# A nanobody against DnaD

The target is the DNA replication protein DnaD from Paenibacillaceae.

Target sequence: MNNDAKKSWTDGMLAGMMSGSVSVPYLLIKYYRKLNLTDVEAMILIQMIAFKEKEMMDFPTHEDIQQRMTSSGEVVIKGLQKLVMGGIITIEEDFDRESGIQSERYNFTALYTRIAALLLEEQSKVKPLNLSPKQEDSSVSVKKKEDNVFLMFEREFARPLSPMECETISGWLDLDRYSLELITAALKESVFAGKLNFRYIDRILLEWSRNRVFTAEQAKEYSQKFRSGTR

Starting nanobody, numbered sequentially along the chain: QVQLVESGGGLVQPGGSLRLSCAASGRSFILIEMNWVRQPPGKGLEWVSGIDPIEGETTYADSVEGRFTIIRDNDKKMVYLQMTSLKTEDTAVYYCARTQNRRGELRYEGQGTQVTVSS

Here is the predicted structure of the unmutated complex.
């Protein structure tokens, strides 16, 4: 290789290094495994941050992301779908009333909220009860119903709940808007199945929503129907 | 802006077949579960069918299972409802809808398409 080829390679490398950098949240790097995210899903999130910060693209396509990854387009699409369906990120639609243009963007608030819960868990032994985002607690003793679901989960799990687990229940109630009765039914189904964990309970809730099961009575009928059938 | 446009409705005899189409817009289409819902005359909306974004897993209301087939084409951003063995009870305005959240709330944006089953 002659000196002209080496110089050309060096100039190209320098230009690449001088294109700036992207600030990836350290806590995302530290905690994504604890959020049950794969390395592919974590890299998808990092690419999305890069598109937003360096290219002002709030809604990169799966093709845009795939072009910067070794993963296939199908893997990237599935990863994006899991991030959205799992509630790690959300899609917002903006309507500009002056132009009449509707646009889409990703919102990372749910991701960062879950990361914050993990940080709190590591920094504190105190278990946060009633971790509701709405802190306008009327200080009156009317919060006993919500305390009942957390206590019910603690009873079934036979241990105190972590901050992340509490946030998961709060997210089901406040973000996903599942009824208390439906969440309780999903917990009982998990106990009956011998698969007592939050990931399984979350999958039950999602399956019920896809099958239009919105009440405890419907959930009971749905479960009995499938216990006699296929597994 | 309306991002869902339904078409393909019409008048058909009992036992007949009809295929509804839903044209979607927006780049989020491939990430979102799509559904058909219907509103029979003088009644509220009822869910008919849903289809998963990639794996294509389908769900159906009991009243239409075995007779209706939901299909999606992610490249064309289209959702279809193939209806067979139509009954007078299937008469309704049919809407295409997006699943809005994990709880399964649906968002309807189109005008719908009228299906009338009568002899």
């Amino acid at each position: 290789m002659n000196n002209d080829a080496k110089k050309s390679w060096t100039d190209g490398m320098l230009a690449g290094m001088m294109s700036g950098s992207v600030s990836v949240p350290y806590l995302l790097i530290k905690y994504y495994r604890k959020l049950n995210l794969t390395d592919v899903e974590a890299m998808i999130l990092i690419q999305m941050i890069a598109f937003k910060e360096k290219e002002m693209m709030d809604f990169p396509t799966h093709e845009d992301i795939q072009q910067r990854m070794t993963s296939s387009g199908e893997v990237v699409i599935k990863g994006l779908q899991k991030l959205v369906m799992g509630g790690i990120i959300t899609i917002e639609e903006d309507f500009d009333r002056e132009s009449g243009i509707q646009s889409e963007r990703y919102n990372f608030t749910a991701l960062y909220t879950r990361i914050a819960a993990l940080l709190l868990e590591e920094q504190s032994k105190v278990k946060p009860l009633n971790l509701s985002p709405k802190q306008e607690d009327s200080s009156v003793s009317v919060k006993k119903k919500e305390d009942n679901v957390f206590l019910m989960f603690e009873r079934e799990f036979a241990r105190p709940l972590s901050p992340m687990e509490c946030e998961t229940i709060s997210g089901w109630l406040d973000l996903d808007r599942y009824s208390l009765e439906l969440i309780t039914a999903a917990l009982k189904e998990s106990v009956f199945a011998g698969k007592l964990n939050f990931r399984y309970i979350d999958r039950i809730l999602l399956e019920w929503s896809r099958n239009r099961v919105f009440t405890a009575e419907q959930a009971k009928e749905y479960s009995q129907k499938f216990r006699s059938g296929t597994r | 802006q309306v991002q869902l446009v339904e078409s393909g409705g019409g008048l058909v005899q009992p036992g007949g077949s009809l295929r509804l189409s839903c044209a979607a817009s927006g780049r989020s289409f491939i990430l979102i579960e799509m559904n058909w819902v219907r509103q029979p005359p003088g009644k509220g909306l009822e869910w008919v069918s849903g289809i998963d974004p990639i794996e294509g897993e389908t769900t159906y209301a009991d009243s239409v299972e075995g007779r209706f087939t939901i299909i999606r084409d992610n490249d064309k951003k289209m959702v279809y409802l193939q209806m067979t063995s139509l009954k007078t009870e299937d008469t309704a305005v049919y809407y295409c809808a997006r699943t809005q959240n994990r709880r399964g709330e649906l968002r309807y944006e189109g005008q719908g398409t009228q299906v009338t089953v009568s002899s």

All structures and changes in binding described here are computed predictions, not measurements.

## The binder loops around the target's Gln81 helix

Q: Compared with the starting design, does I54T improve predicted binding?

A: No, predicted binding is on a par. Binder Ile54, in the second binding loop (CDR2), rests against target Gln81, and the smaller, polar threonine does the same. The starting design remains the running best.

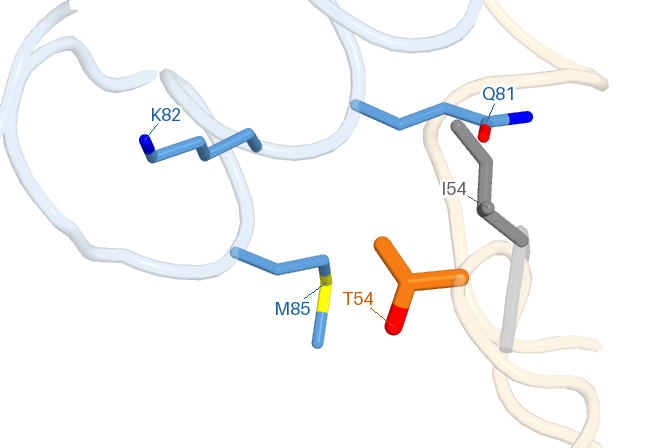
I54T near target Gln81, Lys82 and Met85, with the old side chain in gray overlaid on the new pose, the new one in orange and target residues in blue. Throughout, dashed lines are the polar contacts of just the one model drawn; a bond that most other predictions lack is treated as absent in the text.

Q: How does G26H change predicted binding?

A: It boosts predicted binding and joins the running best. Glycine and histidine at this CDR1 position both only graze target Glu104, so local contacts do not explain the gain. Elsewhere, binder Ile30 gains packing with target Ile77 and binder Arg98 pairs with target Glu104, while binder Glu33 loses its salt bridge to target Arg210.

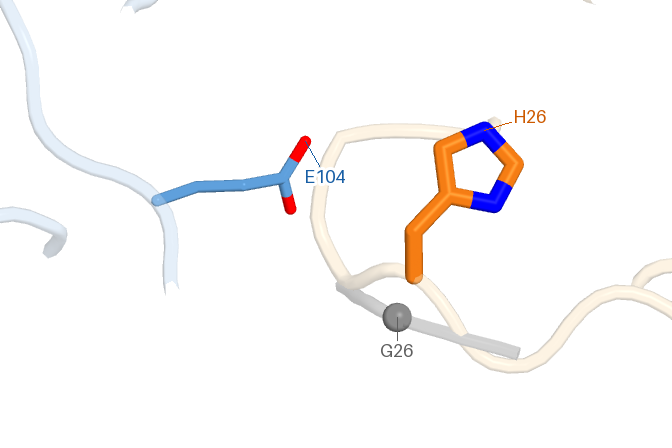
G26H beside target Glu104.

Q: Should I expect I30L+R103F to leave binding intact, or change it?

A: Expect a change for the worse. Binder Leu30 still meets target Ile77 but lacks isoleucine's contacts with His62 and Gln81. In CDR3, binder Arg103 lay against target Asp176 and Arg177 and hydrogen-bonded to Arg177 and Ser209, whereas phenylalanine finds no stable partner. The pose shifts, and neither mutation can be blamed alone.

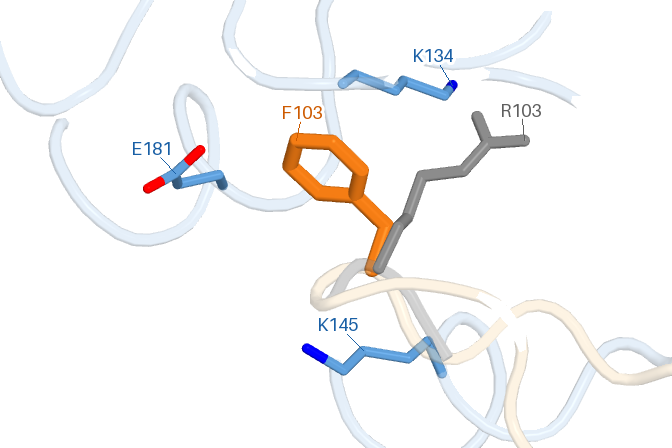
R103F, with the old binder overlaid on the new pose, and target Lys134, Lys145 and Glu181.

Q: Does the I32Y variant improve on the running best?

A: Yes, predicted binding improves, and the mutation is kept. Binder Ile32, in CDR1, hardly reaches target Ile91, while tyrosine lies against target Val84 and Met85. The larger ring probably covers a hydrophobic patch on the helix that isoleucine leaves open.

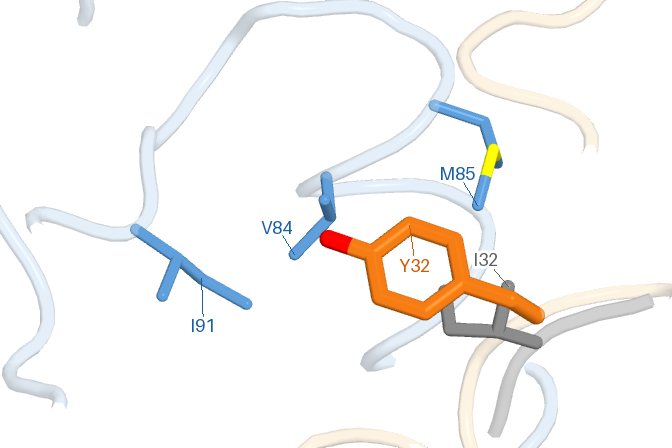
I32Y with target Val84, Met85 and Ile91.

## The target's charged patches and helix face

Q: What does E33Q+L106E do to binding?

A: It erodes predicted binding. Binder position 33 trades a salt bridge with target Arg210, seen again in the running best, for a hydrogen bond and packing with target Arg199. Binder position 106 leaves target Arg212 to form salt bridges with Arg203 and Arg210. The pose moves and binder Trp47 and Arg102 lose contacts, so the new charge pairs may come at the expense of the overall fit.

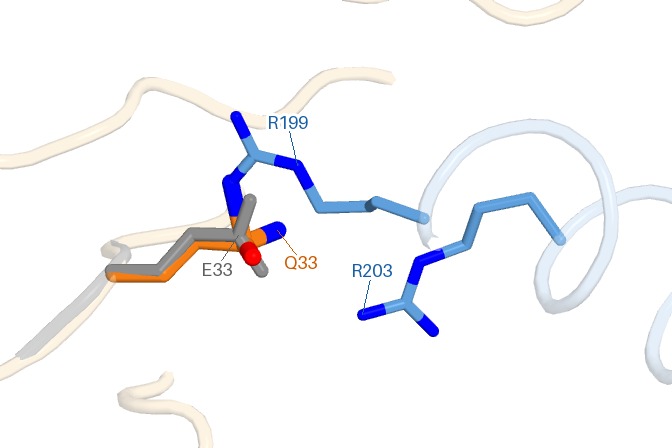
E33Q, with the old binder overlaid on the new pose, and target Arg199 and Arg203.

Q: Is E57Y+R102H expected to preserve binding, or alter it?

A: It alters predicted binding for the worse. Binder Glu57 formed a salt bridge with target Arg210, and tyrosine makes no lasting contact. Binder Arg102 paired with target Asp176 and Asp202. Histidine hydrogen-bonds to Asp176 but, being shorter and mostly neutral, makes neither salt bridge. Either mutation could account for the decline.

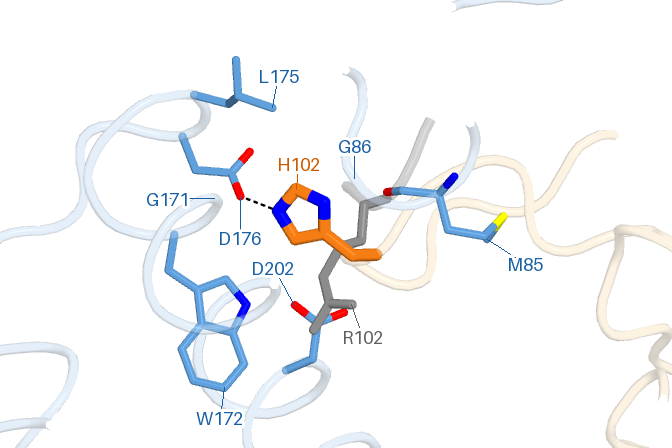
R102H with target residues including Met85, Trp172, Asp176 and Asp202.

Q: Could you tell me whether I54V improves on the running best?

A: No, modelled binding is about level, and binder Ile54 stays. Isoleucine now sits against target Glu74 and Ile77, and valine touches both plus Lys78. The extra carbon seems to matter little here.

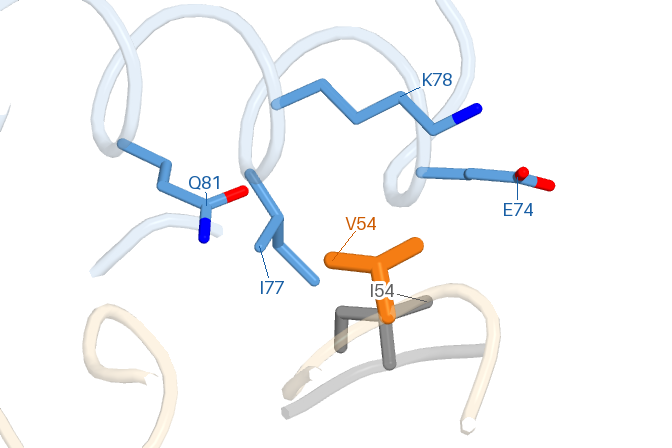
I54V with target Glu74, Ile77, Lys78 and Gln81.

Q: How does D52Q+R103S affect binding?

A: It strengthens predicted binding, and both mutations enter the running best. Binder position 52 only skims the target, at Arg210 before and Gln81 after. Binder Arg103 leaned on target Arg177, whereas serine hydrogen-bonds to the backbone of target Asp176 and Arg177 and nestles against Tyr178. Binder Asn101 also settles onto Asp176 and Arg177. A small polar residue plausibly lets CDR3 fit more closely, though this variant does not separate the two mutations.

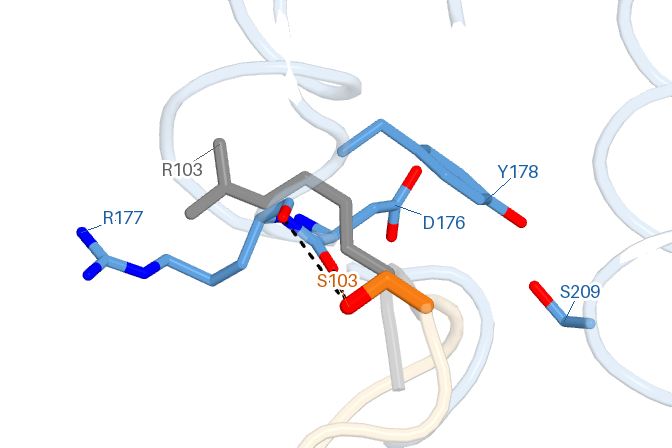
R103S with target Asp176, Arg177, Tyr178 and Ser209.

## CDR1 and CDR2 along the target's strands and helix

Q: Should I expect binding to hold steady with S28M, or to change?

A: Expect it to become far worse. Binder Ser28 hydrogen-bonds to target Glu104, on a strand, through both backbone and side chain. With methionine, no reliable binding arrangement emerges, so new contacts cannot be read. The lost hydroxyl and added bulk are likely causes.

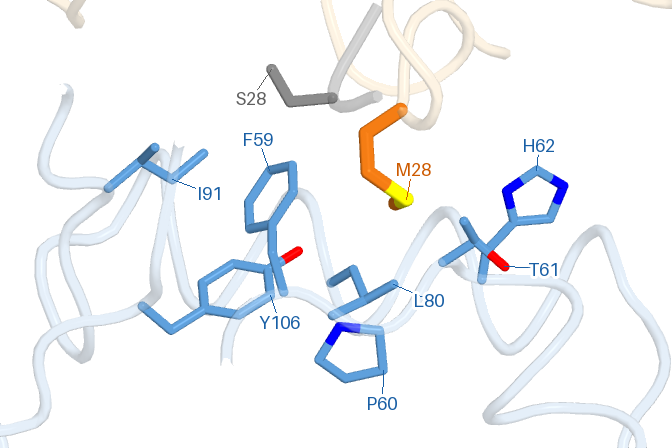
S28M with target residues including Phe59, His62, Leu80 and Tyr106.

Q: Against the running best, does Y32I improve binding?

A: No, predicted binding declines sharply. Binder Tyr32 covers target Met85 and Ile91, while isoleucine holds no steady contact, and binder Ile30 also comes away from target His62 and Ile77. This reversal suggests that the ring helps seat the surrounding loop.

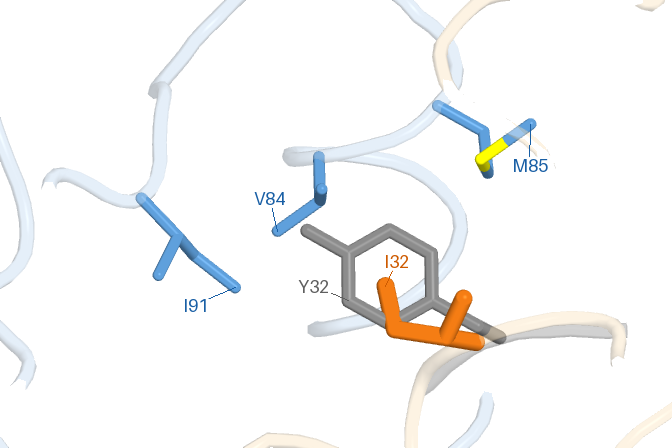
Y32I with target Val84, Met85 and Ile91.

Q: Briefly, how does S28N+E55Y change binding?

A: It greatly erodes predicted binding. Binder Asn28 touches target Phe59 and Thr61 in place of serine's hydrogen bonds to Glu104. Binder Glu55 had a salt bridge to target Lys78, and tyrosine offers no stable replacement. The pose shifts, and binder Arg27 loses its backbone bond to Glu104 too. Both mutations remove polar links, so both may contribute.

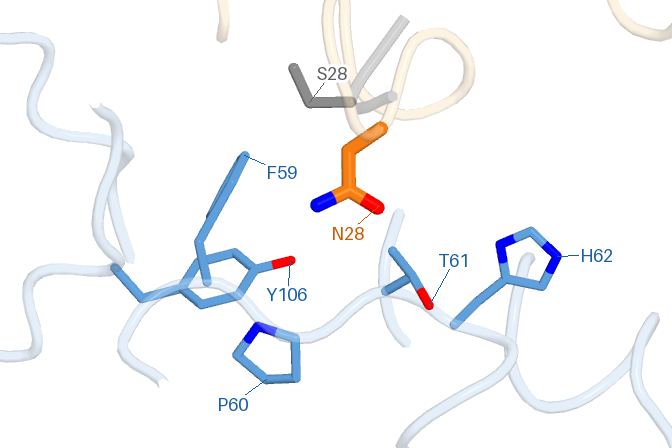
S28N, with the old binder overlaid on the new pose, near target Phe59, Thr61 and His62.

Q: Would S28M+G104A leave binding as it is, or change it?

A: It makes predicted binding much worse. Binder Met28 meets target Phe59 but lacks serine's bonds to target Glu104. Binder position 104 has only glancing contact as either glycine or alanine. The nanobody shifts, and its Tyr32 leaves target Met85. Since S28M alone is also very damaging, the effect of the alanine is unclear.

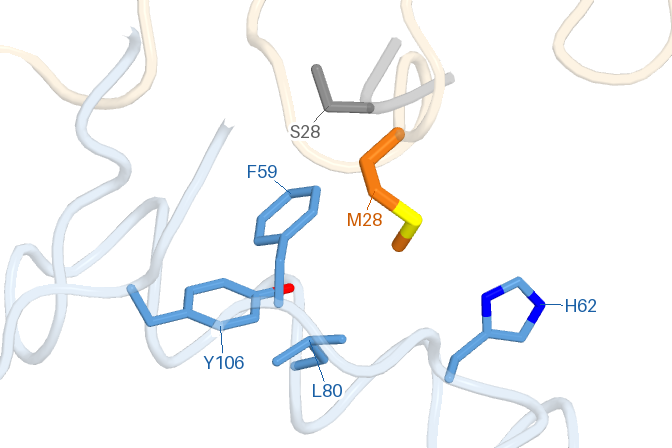
S28M, with the old binder overlaid on the new pose, and target Phe59, His62, Leu80 and Tyr106.

Q: Is the I54L variant predicted to bind better than the running best?

A: No, predicted binding is comparable, and the mutation is not kept. Leucine lies against target Glu74, Ile77 and Lys78 just as isoleucine does, which suggests that this surface is indifferent to the exact branching.

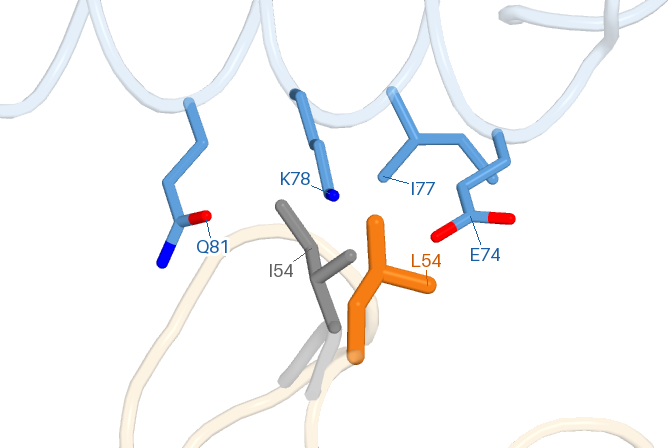
I54L with target Glu74, Ile77, Lys78 and Gln81.

## CDR3 and the target's acidic residues

Q: What effect does R102V+R107K have on binding?

A: It weakens predicted binding. Binder Lys107 preserves arginine's salt bridge to target Glu93. Binder Val102 contacts target Met85, giving up arginine's links to Asp176, Asp202 and Ser209, and the pose shifts. The contacts point toward position 102, although the two mutations are tested together.

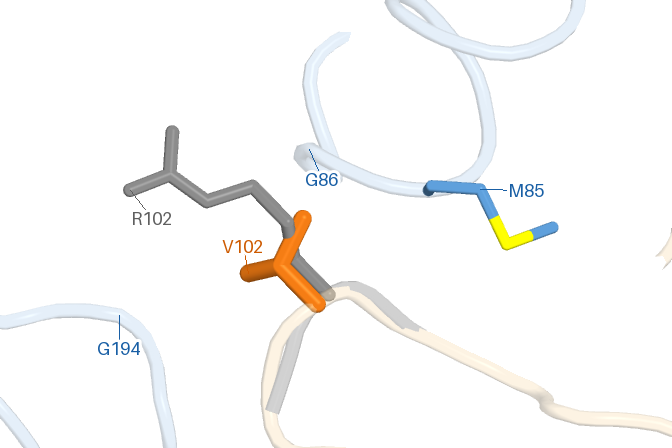
R102V, with the old binder overlaid on the new pose, and target Met85, Gly86 and Gly194.

Q: Should I expect R102M to leave binding intact, or change it?

A: Expect a change for the worse. Methionine is long but uncharged, and it settles on target Met85, Gly86 and Arg159 instead of pairing with Asp202. The pose moves, and binder Asn101 leaves target Asp176 and Arg177. Length alone apparently cannot replace arginine's charge and hydrogen bonds.

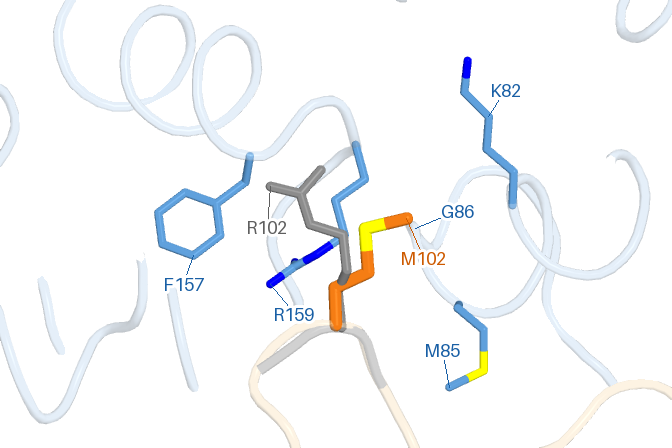
R102M, with the old binder overlaid on the new pose, near target Met85, Gly86 and Arg159.

Q: Does Y32I+S103R improve binding over the running best?

A: No, computed binding falls steeply. Binder Ile32 again loses tyrosine's hold on target Met85 and Ile91. Binder Arg103 touches target Asp176 and Arg177, but gives up serine's hydrogen bonds to their backbone and puts a positive charge beside that of Arg177. Y32I alone causes a large drop, so the arginine's share is uncertain.

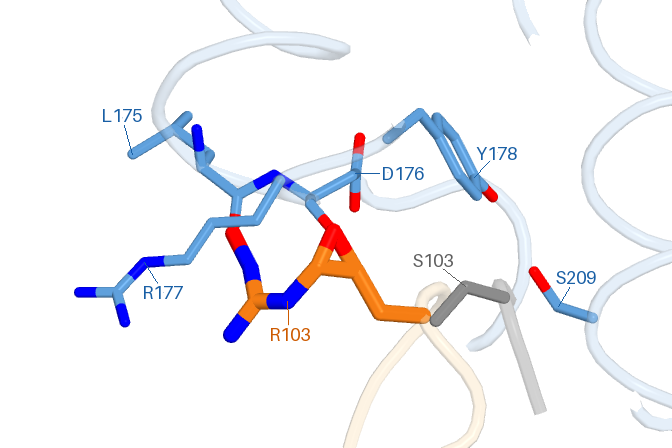
S103R with target Leu175, Asp176, Arg177, Tyr178 and Ser209.

Q: How does R107E change binding?

A: It leaves predicted binding about as it is, and binder Arg107 stays. A salt bridge with target Glu93 becomes a close approach of two negative charges, which would normally be costly. New hydrogen bonds from binder Gln1 and Ser25 to target Gln102 may compensate, or the bridge may contribute little.

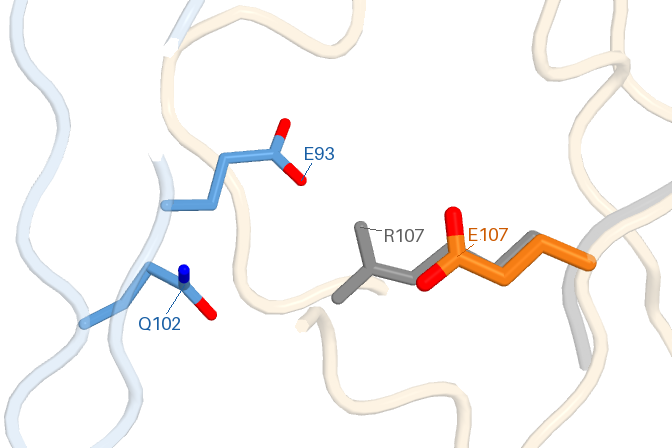
R107E with target Glu93 and Gln102.

## The whole interface

The best design overall carries G26H+I32Y+D52Q+R103S. It is predicted to bind far better than the start, and its interface is modelled with confidence.

Final sequence: QVQLVESGGGLVQPGGSLRLSCAASHRSFILYEMNWVRQPPGKGLEWVSGIQPIEGETTYADSVEGRFTIIRDNDKKMVYLQMTSLKTEDTAVYYCARTQNRSGELRYEGQGTQVTVSS

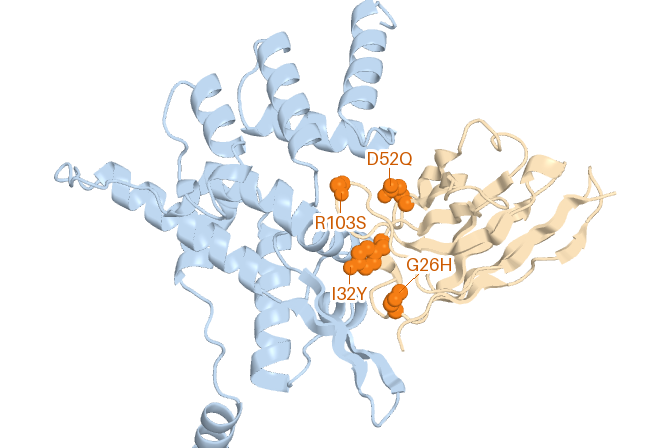
The final complex, with the target in pale blue, the binder in pale orange and side chains that differ from the start as orange spheres.

In the binder's CDR1, the predictions favor a small serine at position 28 to hydrogen-bond with target Glu104, and an aromatic tyrosine at 32 to cover target Met85 and Ile91. Histidine is preferred to glycine at binder position 26, for no clear structural reason. In CDR3, they favor arginine at 102, reaching target Asp176 and Asp202. They also favor a small polar serine at binder position 103 against the backbone of target Asp176 and Arg177, though its benefit is seen only together with binder Gln52.

Binder position 54 tolerates threonine, valine or leucine, and 107 tolerates a charge reversal. The predictions argue against a larger side chain at 28, isoleucine in place of the ring at 32, and an uncharged residue at 102. They also discourage combinations that gain salt bridges while moving the nanobody off its existing contacts.